The starting design was an 87-residue minibinder set against a DinB family protein from Paenibacillus.

Target: MTLNAAARLESLLALVPVATADLSAEAMIIPPHPGKWSRLQILGHLCDSALHNLTRFVHAQHMPEPWQLQPYNQDEWVAAQRYADAPIDEIVALWVSLNRSIVRVIAHLREETAARNVLLPSGETQTLAWLIDDYVAHMNHHLRQILPGEETIAE

Starting binder: SNLSGLTPAQRARQAAGLKKAIRSLVADMRGKGITKKADKALRKAEGTDSLKELMRINMKALNSIDEYDAEQAGVDLDDDDYFTVNQ

In silico complex, binder last:
């Protein structure tokens, strides 16, 4: 559950800086198609996701249940953050710092705290544990899009 | 590649970090019953200090865990709408 999510995040914290450094600057900055995010913008979106979810993970621990989750506009955030113009190393460092904070928040959650209820924008109720797992799954989905595939890593 | 700029000390630190990450993934895989792939990942990681090989092992382990978790939850990893919150 949350212990597994923390271990997954720690593994990604070791992997992502090395894997992004293996990519060329052009591969990071140039969008694959008109109207699509570059790898750098996707990494920036993961920083935005970390900022919002860090807040959610803290609130869900103490706010009255079910705590109502607030959505955000990912396109407006990526644009406003100007990730397309940001130094790659700065965005990697930001992603690392935010996710280290998330690991600290989630790694030792008590079972009863992780079971606290969150109200999703859909009207569905889920637990904090579910929300943490959803955060990691969303991150894995995007990282599959931007990191080298296992077959594309040079031998 | 940008990895070519690492000093031997930096490369050793990164390799150690990736090995530690692989051991954590192996523990998770074993808890899920993915023991054959976990044992293979650990053996391969212990046999190399290559950053690219360690990255490959790490990514393969993560994909195995991701596929297992998705199957348990009944979700399609390729479905962009599978997430219920604005991420």
């Amino acid at each position: 559950m949350t212990l597994n999510a923390a271990a997954r995040l720690e593994s990604l914290l070791a992997l992502v800086p090395v894997a992004t450094a293996d990519l060329s600057a052009e591969a990071m900055i140039i969008p694959p198609h008109p109207g699509k995010w570059s790898r750098l913008q996707i990494l920036g979106h993961l920083c935005d996701s970390a900022l919002h979810n860090l807040t959610r993970f803290v609130h869900a621990q103490h706010m009255p249940e079910p705590w109502q989750l607030q959505p955000y506009n990912q396109d407006e955030w990526v644009a406003a953050q100007r990730y397309a113009d940001a130094p790659i190393d700065e965005i990697v460092a930001l992603w690392v710092s935010l996710n280290r904070s998330i690991v600290r928040v989630i790694a030792h959650l008590r079972e009863e705290t992780a079971a606290r209820n969150v109200l999703l924008p859909s009207g569905e109720t889920q637990t904090l544990a579910w929300l943490i797992d959803d955060y990691v799954a969303h991150m894995n989905h995007h990282l599959r899009q931007i990191l080298p595939g296992e077959e594309t890593i040079a031998e | 590649s940008n990895l070519s700029g690492l000093t031997p000390a930096q490369r050793a630190r990164q390799a150690a970090g990736l090995k530690k990450a692989i051991r954590s993934l192996v523990a998770d895989m074993r808890g899920k019953g993915i023991t054959k792939k976990a044992d293979k990942a650990l053996r391969k990681a212990e046999g190399t200090d290559s950053l690219k090989e360690l990255m490959r092992i790490n990514m393969k382990a993560l994909n195995s865990i991701d596929e297992y978790d998705a199957e348990q939850a009944g979700v399609d990893l390729d479905d962009d709408d599978y997430f219920t919150v604005n991420q």

The binder's first and third helices lay along the target's N-terminal helix, from Arg8 to Asp22. Its third helix also reached target Asn140 and Arg144, while its C-terminal tail ran past target His141 and His138 toward Trp130 and Tyr72. Nothing here was measured: every structure and outcome is a computed prediction. Each step mutated the best design so far, called the parent.

The first step, Leu18Ile/Leu25Tyr/Val85Ile, was predicted to weaken binding greatly. Leu18 had rested on target Ala14, Leu15 and Val18, but isoleucine kept only Val18. Tyr25 still touched target Ser11, while Ile85 lost valine's hold on target Leu69, Leu120 and Trp130. Both isoleucines were hydrophobic like their predecessors, so shape may have been the trouble.

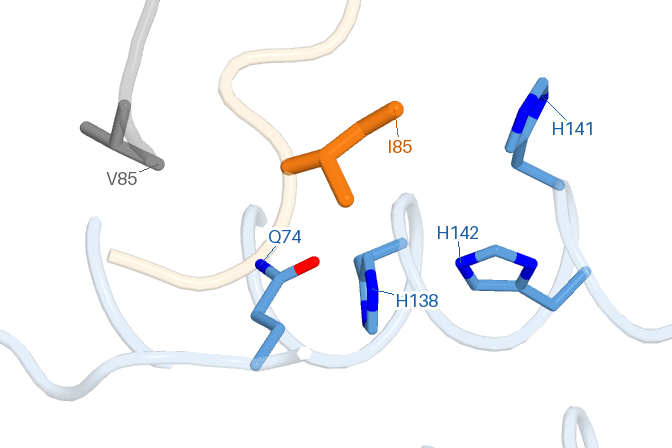
Val85Ile near target His138 and His141, with the old binder laid onto the new pose, the old side chain gray, the new one orange and target residues blue. Here and below, any dashes link polar atoms that lie close in one sampled model; a bond that most other predictions lack is treated as absent in the text.

Making Asn2His would probably have left binding much as it was. Both residues touched target Ala21 and hydrogen-bonded to it backbone to backbone, which needs no particular side chain. The parent stayed.

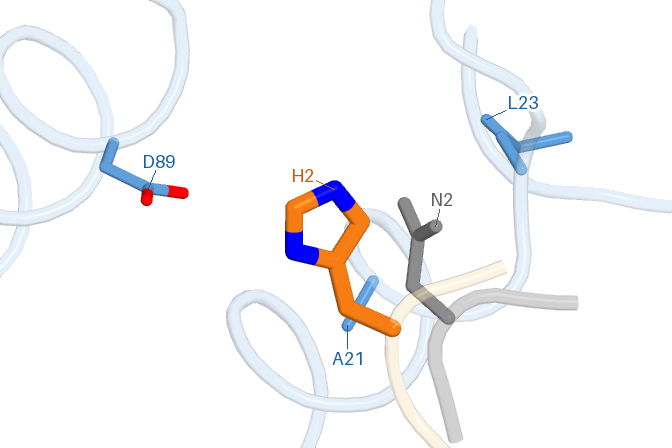
Asn2His beside target Ala21, Leu23 and Asp89.

With Met55Phe/Thr84Ile, the binder was expected to bind far less avidly. Met55, in the third helix, had covered target Leu15, Val18, Ala19 and Asp22. Phenylalanine gained Ile153 but lost Val18 and Asp22, and binder Lys52 lost its salt bridge to Asp22. In the tail, Ile84 made fuller contact with target Trp130. A rigid ring may have fitted less well than flexible methionine.

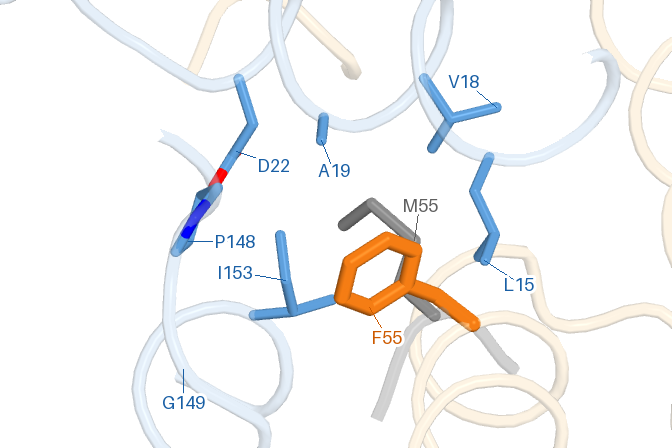
Met55Phe among target Leu15, Val18, Ala19, Asp22 and Ile153.

Leu62Pro/Leu77Glu sharply decreased the computed affinity. Leu62 had sat against target Arg8 and Leu12, whereas proline only grazed Arg8. Glu77 lost leucine's faint contacts with target His141 and Arg144, and the whole binder shifted. Proline disrupts helices, making it the likelier culprit.

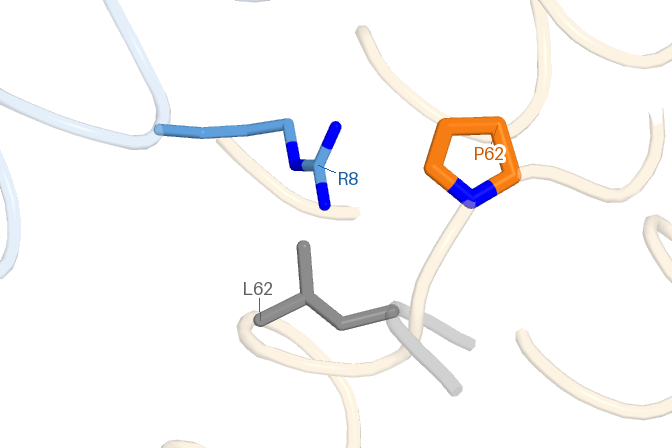
Leu62Pro at target Arg8, with the old binder laid onto the new pose.

Asp28Glu/Ala73Arg/Tyr82Arg improved predicted binding. Asp28, in the first helix, had scarcely reached target Asn4 and Arg8. The longer glutamate lay against Asn4 and formed a salt bridge with Arg8. Both new arginines only brushed target Ala137, where Tyr82 had made firmer contact. The bridge was a plausible cause, though it was never tested alone, and all three mutations entered the parent.

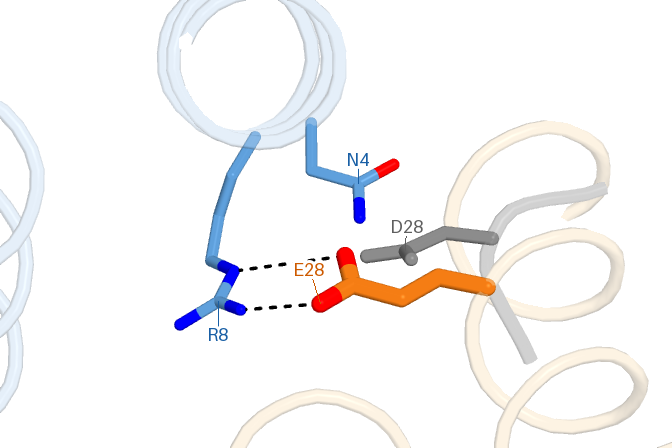
Asp28Glu with target Asn4 and Arg8.

Introducing Ala21Glu/Lys52Tyr would probably have compromised binding severely. Glu21 hydrogen-bonded to target Ser11, as alanine's backbone had, but binder Leu18 came off target Ala14 and Val18. Tyr52 traded lysine's salt bridge with target Asp22 for contact with Pro148. Crowding under the first helix or the lost charge pair could have been responsible.

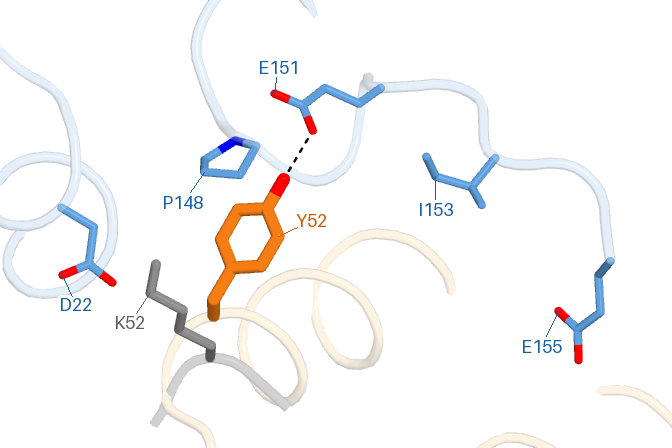
Lys52Tyr near target Asp22, Pro148 and Ile153.

With Met55Arg/Asn58His/Phe83Trp, the modelled binder held the target much less avidly. Arg55 gained a salt bridge with target Asp22 and hydrogen bonds to the backbone of Pro148 and Gly149. His58 added hydrogen bonding to target Ser11, and Trp83 kept phenylalanine's partners. However, binder Leu3, Gln14 and Leu18 all lost contacts along the target's N-terminal helix. The new polar bonds may not have repaid that loss, or the cost of a charge beside target Leu15 and Val18.

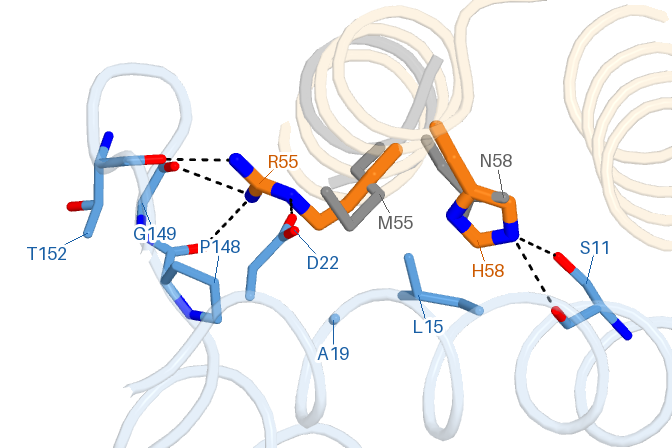
Met55Arg and Asn58His near target Ser11, Leu15, Asp22, Pro148 and Gly149.

Gln87Phe, at the binder's C-terminus, increased the predicted affinity. In the parent, glutamine offered only a backbone hydrogen bond to target Tyr72. Phenylalanine kept it, added one to Gln74, and nestled among target Asn53, Leu131, Asp134, Tyr135 and His138. The ring appeared to fill a partly hydrophobic, aromatic pocket. This single mutation was carried forward.

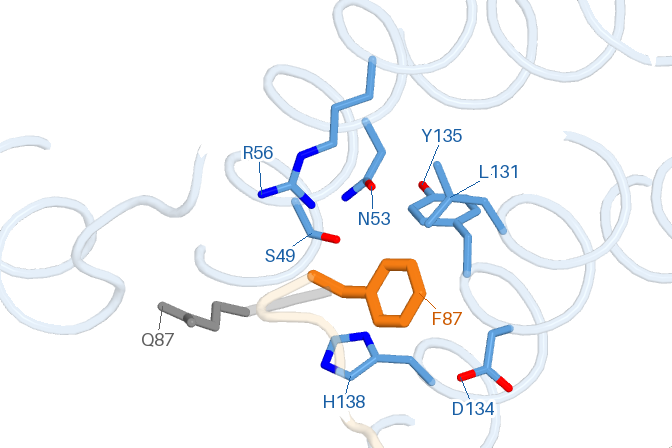
Gln87Phe among target Asn53, Leu131, Asp134, Tyr135 and His138.

Lys52Arg had essentially no effect on computed binding. Arginine preserved the salt bridge with target Asp22 and also leaned on Ile153. Either positive side chain seemed to serve, and lysine stayed.

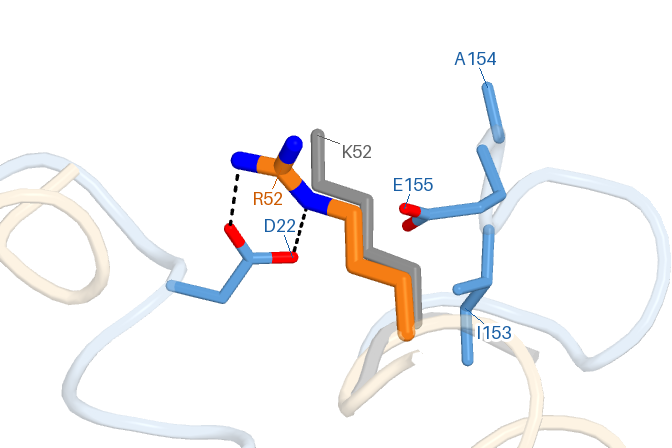
Lys52Arg beside target Asp22 and Ile153.

Had Glu28Arg/Leu62Ile been adopted, binding would probably have suffered. Arg28 hydrogen-bonded to target Asn4 and touched Ala7, but replaced the salt bridge to Arg8 with a like charge. Ile62 kept target Leu12 and let go of Arg8. Both mutations thus withdrew from the same arginine, which may explain the decline.

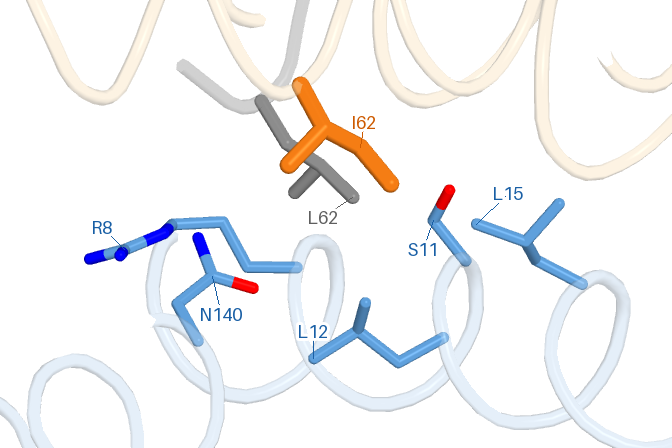
Leu62Ile near target Arg8, Ser11 and Leu12.

With Asn58His alone, the binder was expected to bind about as before, so the parent stood. Like asparagine, histidine touched target Leu15 and hydrogen-bonded to Ser11, now through that residue's backbone. This suggested that the earlier triple mutant's loss owed more to Met55Arg or Phe83Trp.

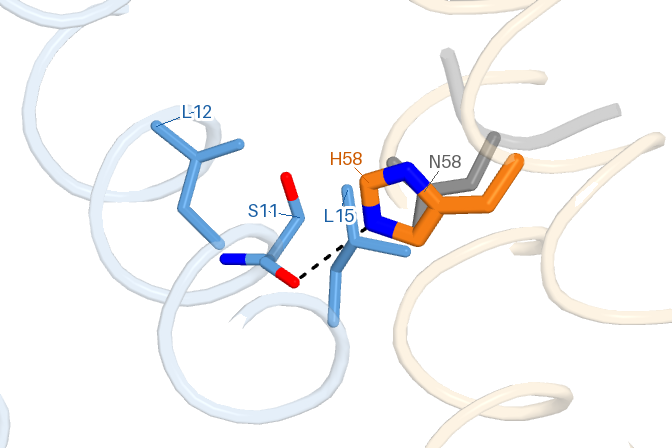
Asn58His beside target Ser11, Leu12 and Leu15.

Asn58Gln/Val85Gly decreased the modelled affinity. Gln58 retained target Leu15 and bonded to the Ser11 backbone, much as histidine had. Gly85 gained a backbone hydrogen bond to target Tyr72 but gave up valine's contacts with Leu69, Leu120, Trp130 and Leu131. Vacating that hydrophobic patch was probably the greater cost.

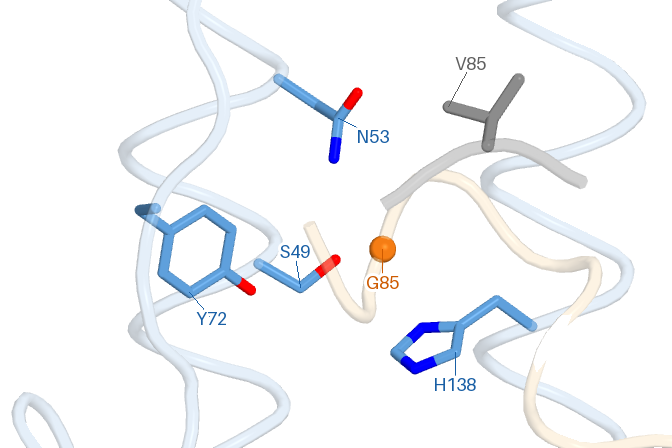
Val85Gly near target Asn53, Tyr72 and His138, with the old binder laid onto the new pose.

Ser1His/Asn86Tyr was predicted to weaken binding. Position 1 only skimmed the target with either residue. Asn86 had touched target Pro71 and Tyr72 and hydrogen-bonded to the Tyr72 backbone. Tyrosine kept the backbone bond to target Arg56 but turned toward Leu120 and Pro121, and binder Val85 lost target Leu69. A small polar residue seemed better suited to seating the tail.

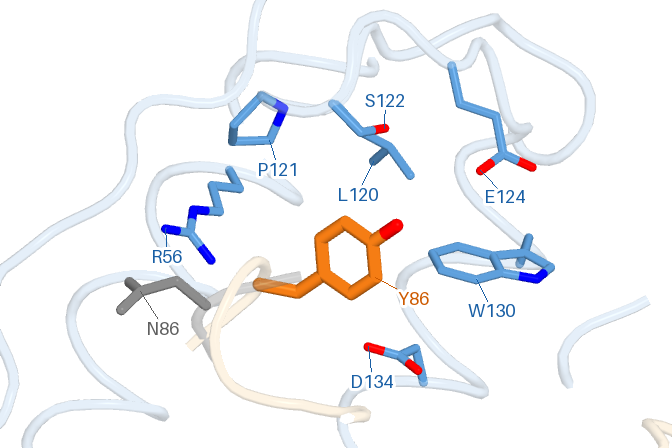
Asn86Tyr near target Arg56, Leu120 and Pro121.

Making Asp80Tyr would probably have left binding almost untouched. Aspartate's hydrogen bond to target His141 gave way to one with His138, and the ring lay against His138, His141 and His142. The contacts did not explain why the extra packing brought no gain. Aspartate stayed.

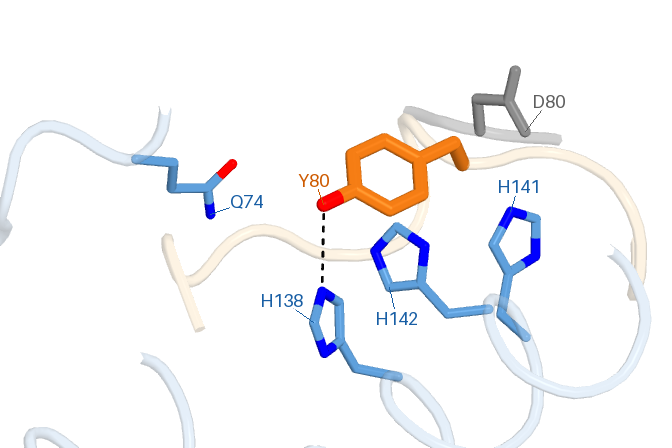
Asp80Tyr with target His138, His141 and His142.

With Gln14His/Leu62Phe, the binder was predicted to bind more avidly. His14 touched target Val18, just as glutamine had. Phe62 kept target Arg8 and Leu12 and extended to Val136 and Asn140, although binder Asn58 and Leu18 lost contacts. A ring spanning two target helices was the likelier source of the gain, but the mutations were not separated. Both joined the parent.

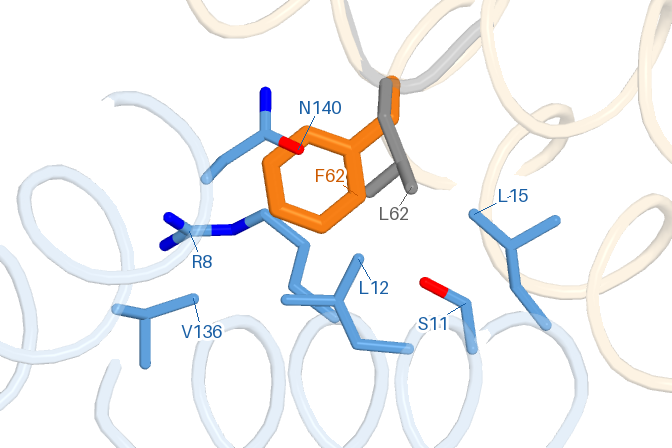
Leu62Phe among target Arg8, Leu12, Val136 and Asn140.

Leu77Gly did not appreciably alter the computed affinity. Leucine, in the loop after the third helix, had leaned on target Arg144, and glycine made a backbone hydrogen bond to it instead. The exchange looked even, and leucine stayed.

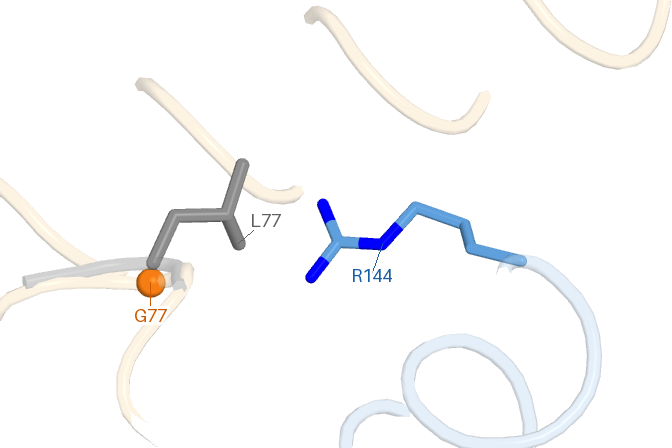
Leu77Gly beside target Arg144.

Leu25Phe/Asp78Leu/Asp79Phe weakened predicted binding. Phe25 kept target Ser11 but lost Arg8, and nearby Glu28 lost its packing against target Asn4 and Arg8. Leu78 forfeited aspartate's salt bridge with target Arg144, while Phe79, like Asp79, hardly touched His141. The looser hold on both arginines was a plausible cause.

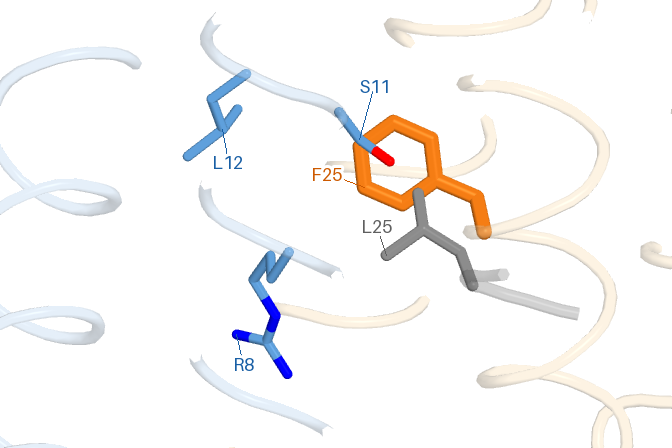
Leu25Phe near target Arg8, Ser11 and Leu12.

Had Lys60Gln/Leu77Glu been adopted, binding would probably have been about the same. Gln60 touched target Glu150 as lysine had. Glu77 gained a salt bridge with target Arg144 and a backbone hydrogen bond to His141, but binder Lys52 lost its bridge to Asp22. Glutamate's tolerance here supported the suspicion that proline had caused the Leu62Pro/Leu77Glu loss.

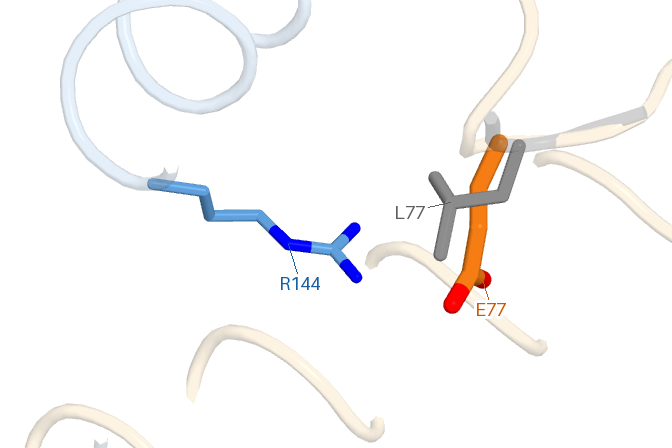
Leu77Glu beside target Arg144.

The best design was therefore the parent carrying Gln14His/Asp28Glu/Leu62Phe/Ala73Arg/Tyr82Arg/Gln87Phe. It was predicted to bind far better than the start, with a confidently modelled interface in which Arg73 had come to form a salt bridge with target Asp134.

Final binder: SNLSGLTPAQRARHAAGLKKAIRSLVAEMRGKGITKKADKALRKAEGTDSLKELMRINMKAFNSIDEYDAEQRGVDLDDDDRFTVNF

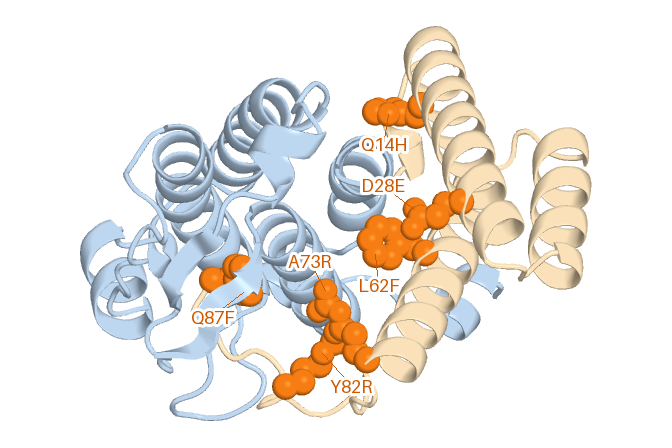
The final complex, with the target pale blue, the binder pale orange and side chains that differ from the start as orange spheres.

Overall, the predictions favored well-fitted hydrophobic side chains. The clearest case was phenylalanine at binder position 87, against target Leu131, Tyr135 and His138. Phenylalanine also seemed to suit position 62, between target Leu12 and Val136. The best design kept Leu18 and Met55 over the patch around target Leu15, Leu25 by target Arg8, Phe83 on target His138 and His141, Val85 by target Trp130, and a small polar Asn86 to seat the tail.

Around these, the predictions favored opposite charges: glutamate at binder position 28 for target Arg8, lysine or arginine at 52 for target Asp22, and aspartate at 78 for target Arg144. Binder positions 2, 58, 60, 77 and 80 tolerated substitution without clear gain. The mutations to avoid, all inferred from combined changes, were proline or isoleucine at 62, isoleucine at 18, rings at 25, phenylalanine or arginine at 55, isoleucine or glycine at 85, tyrosine at 86, and those that removed these complementary charges.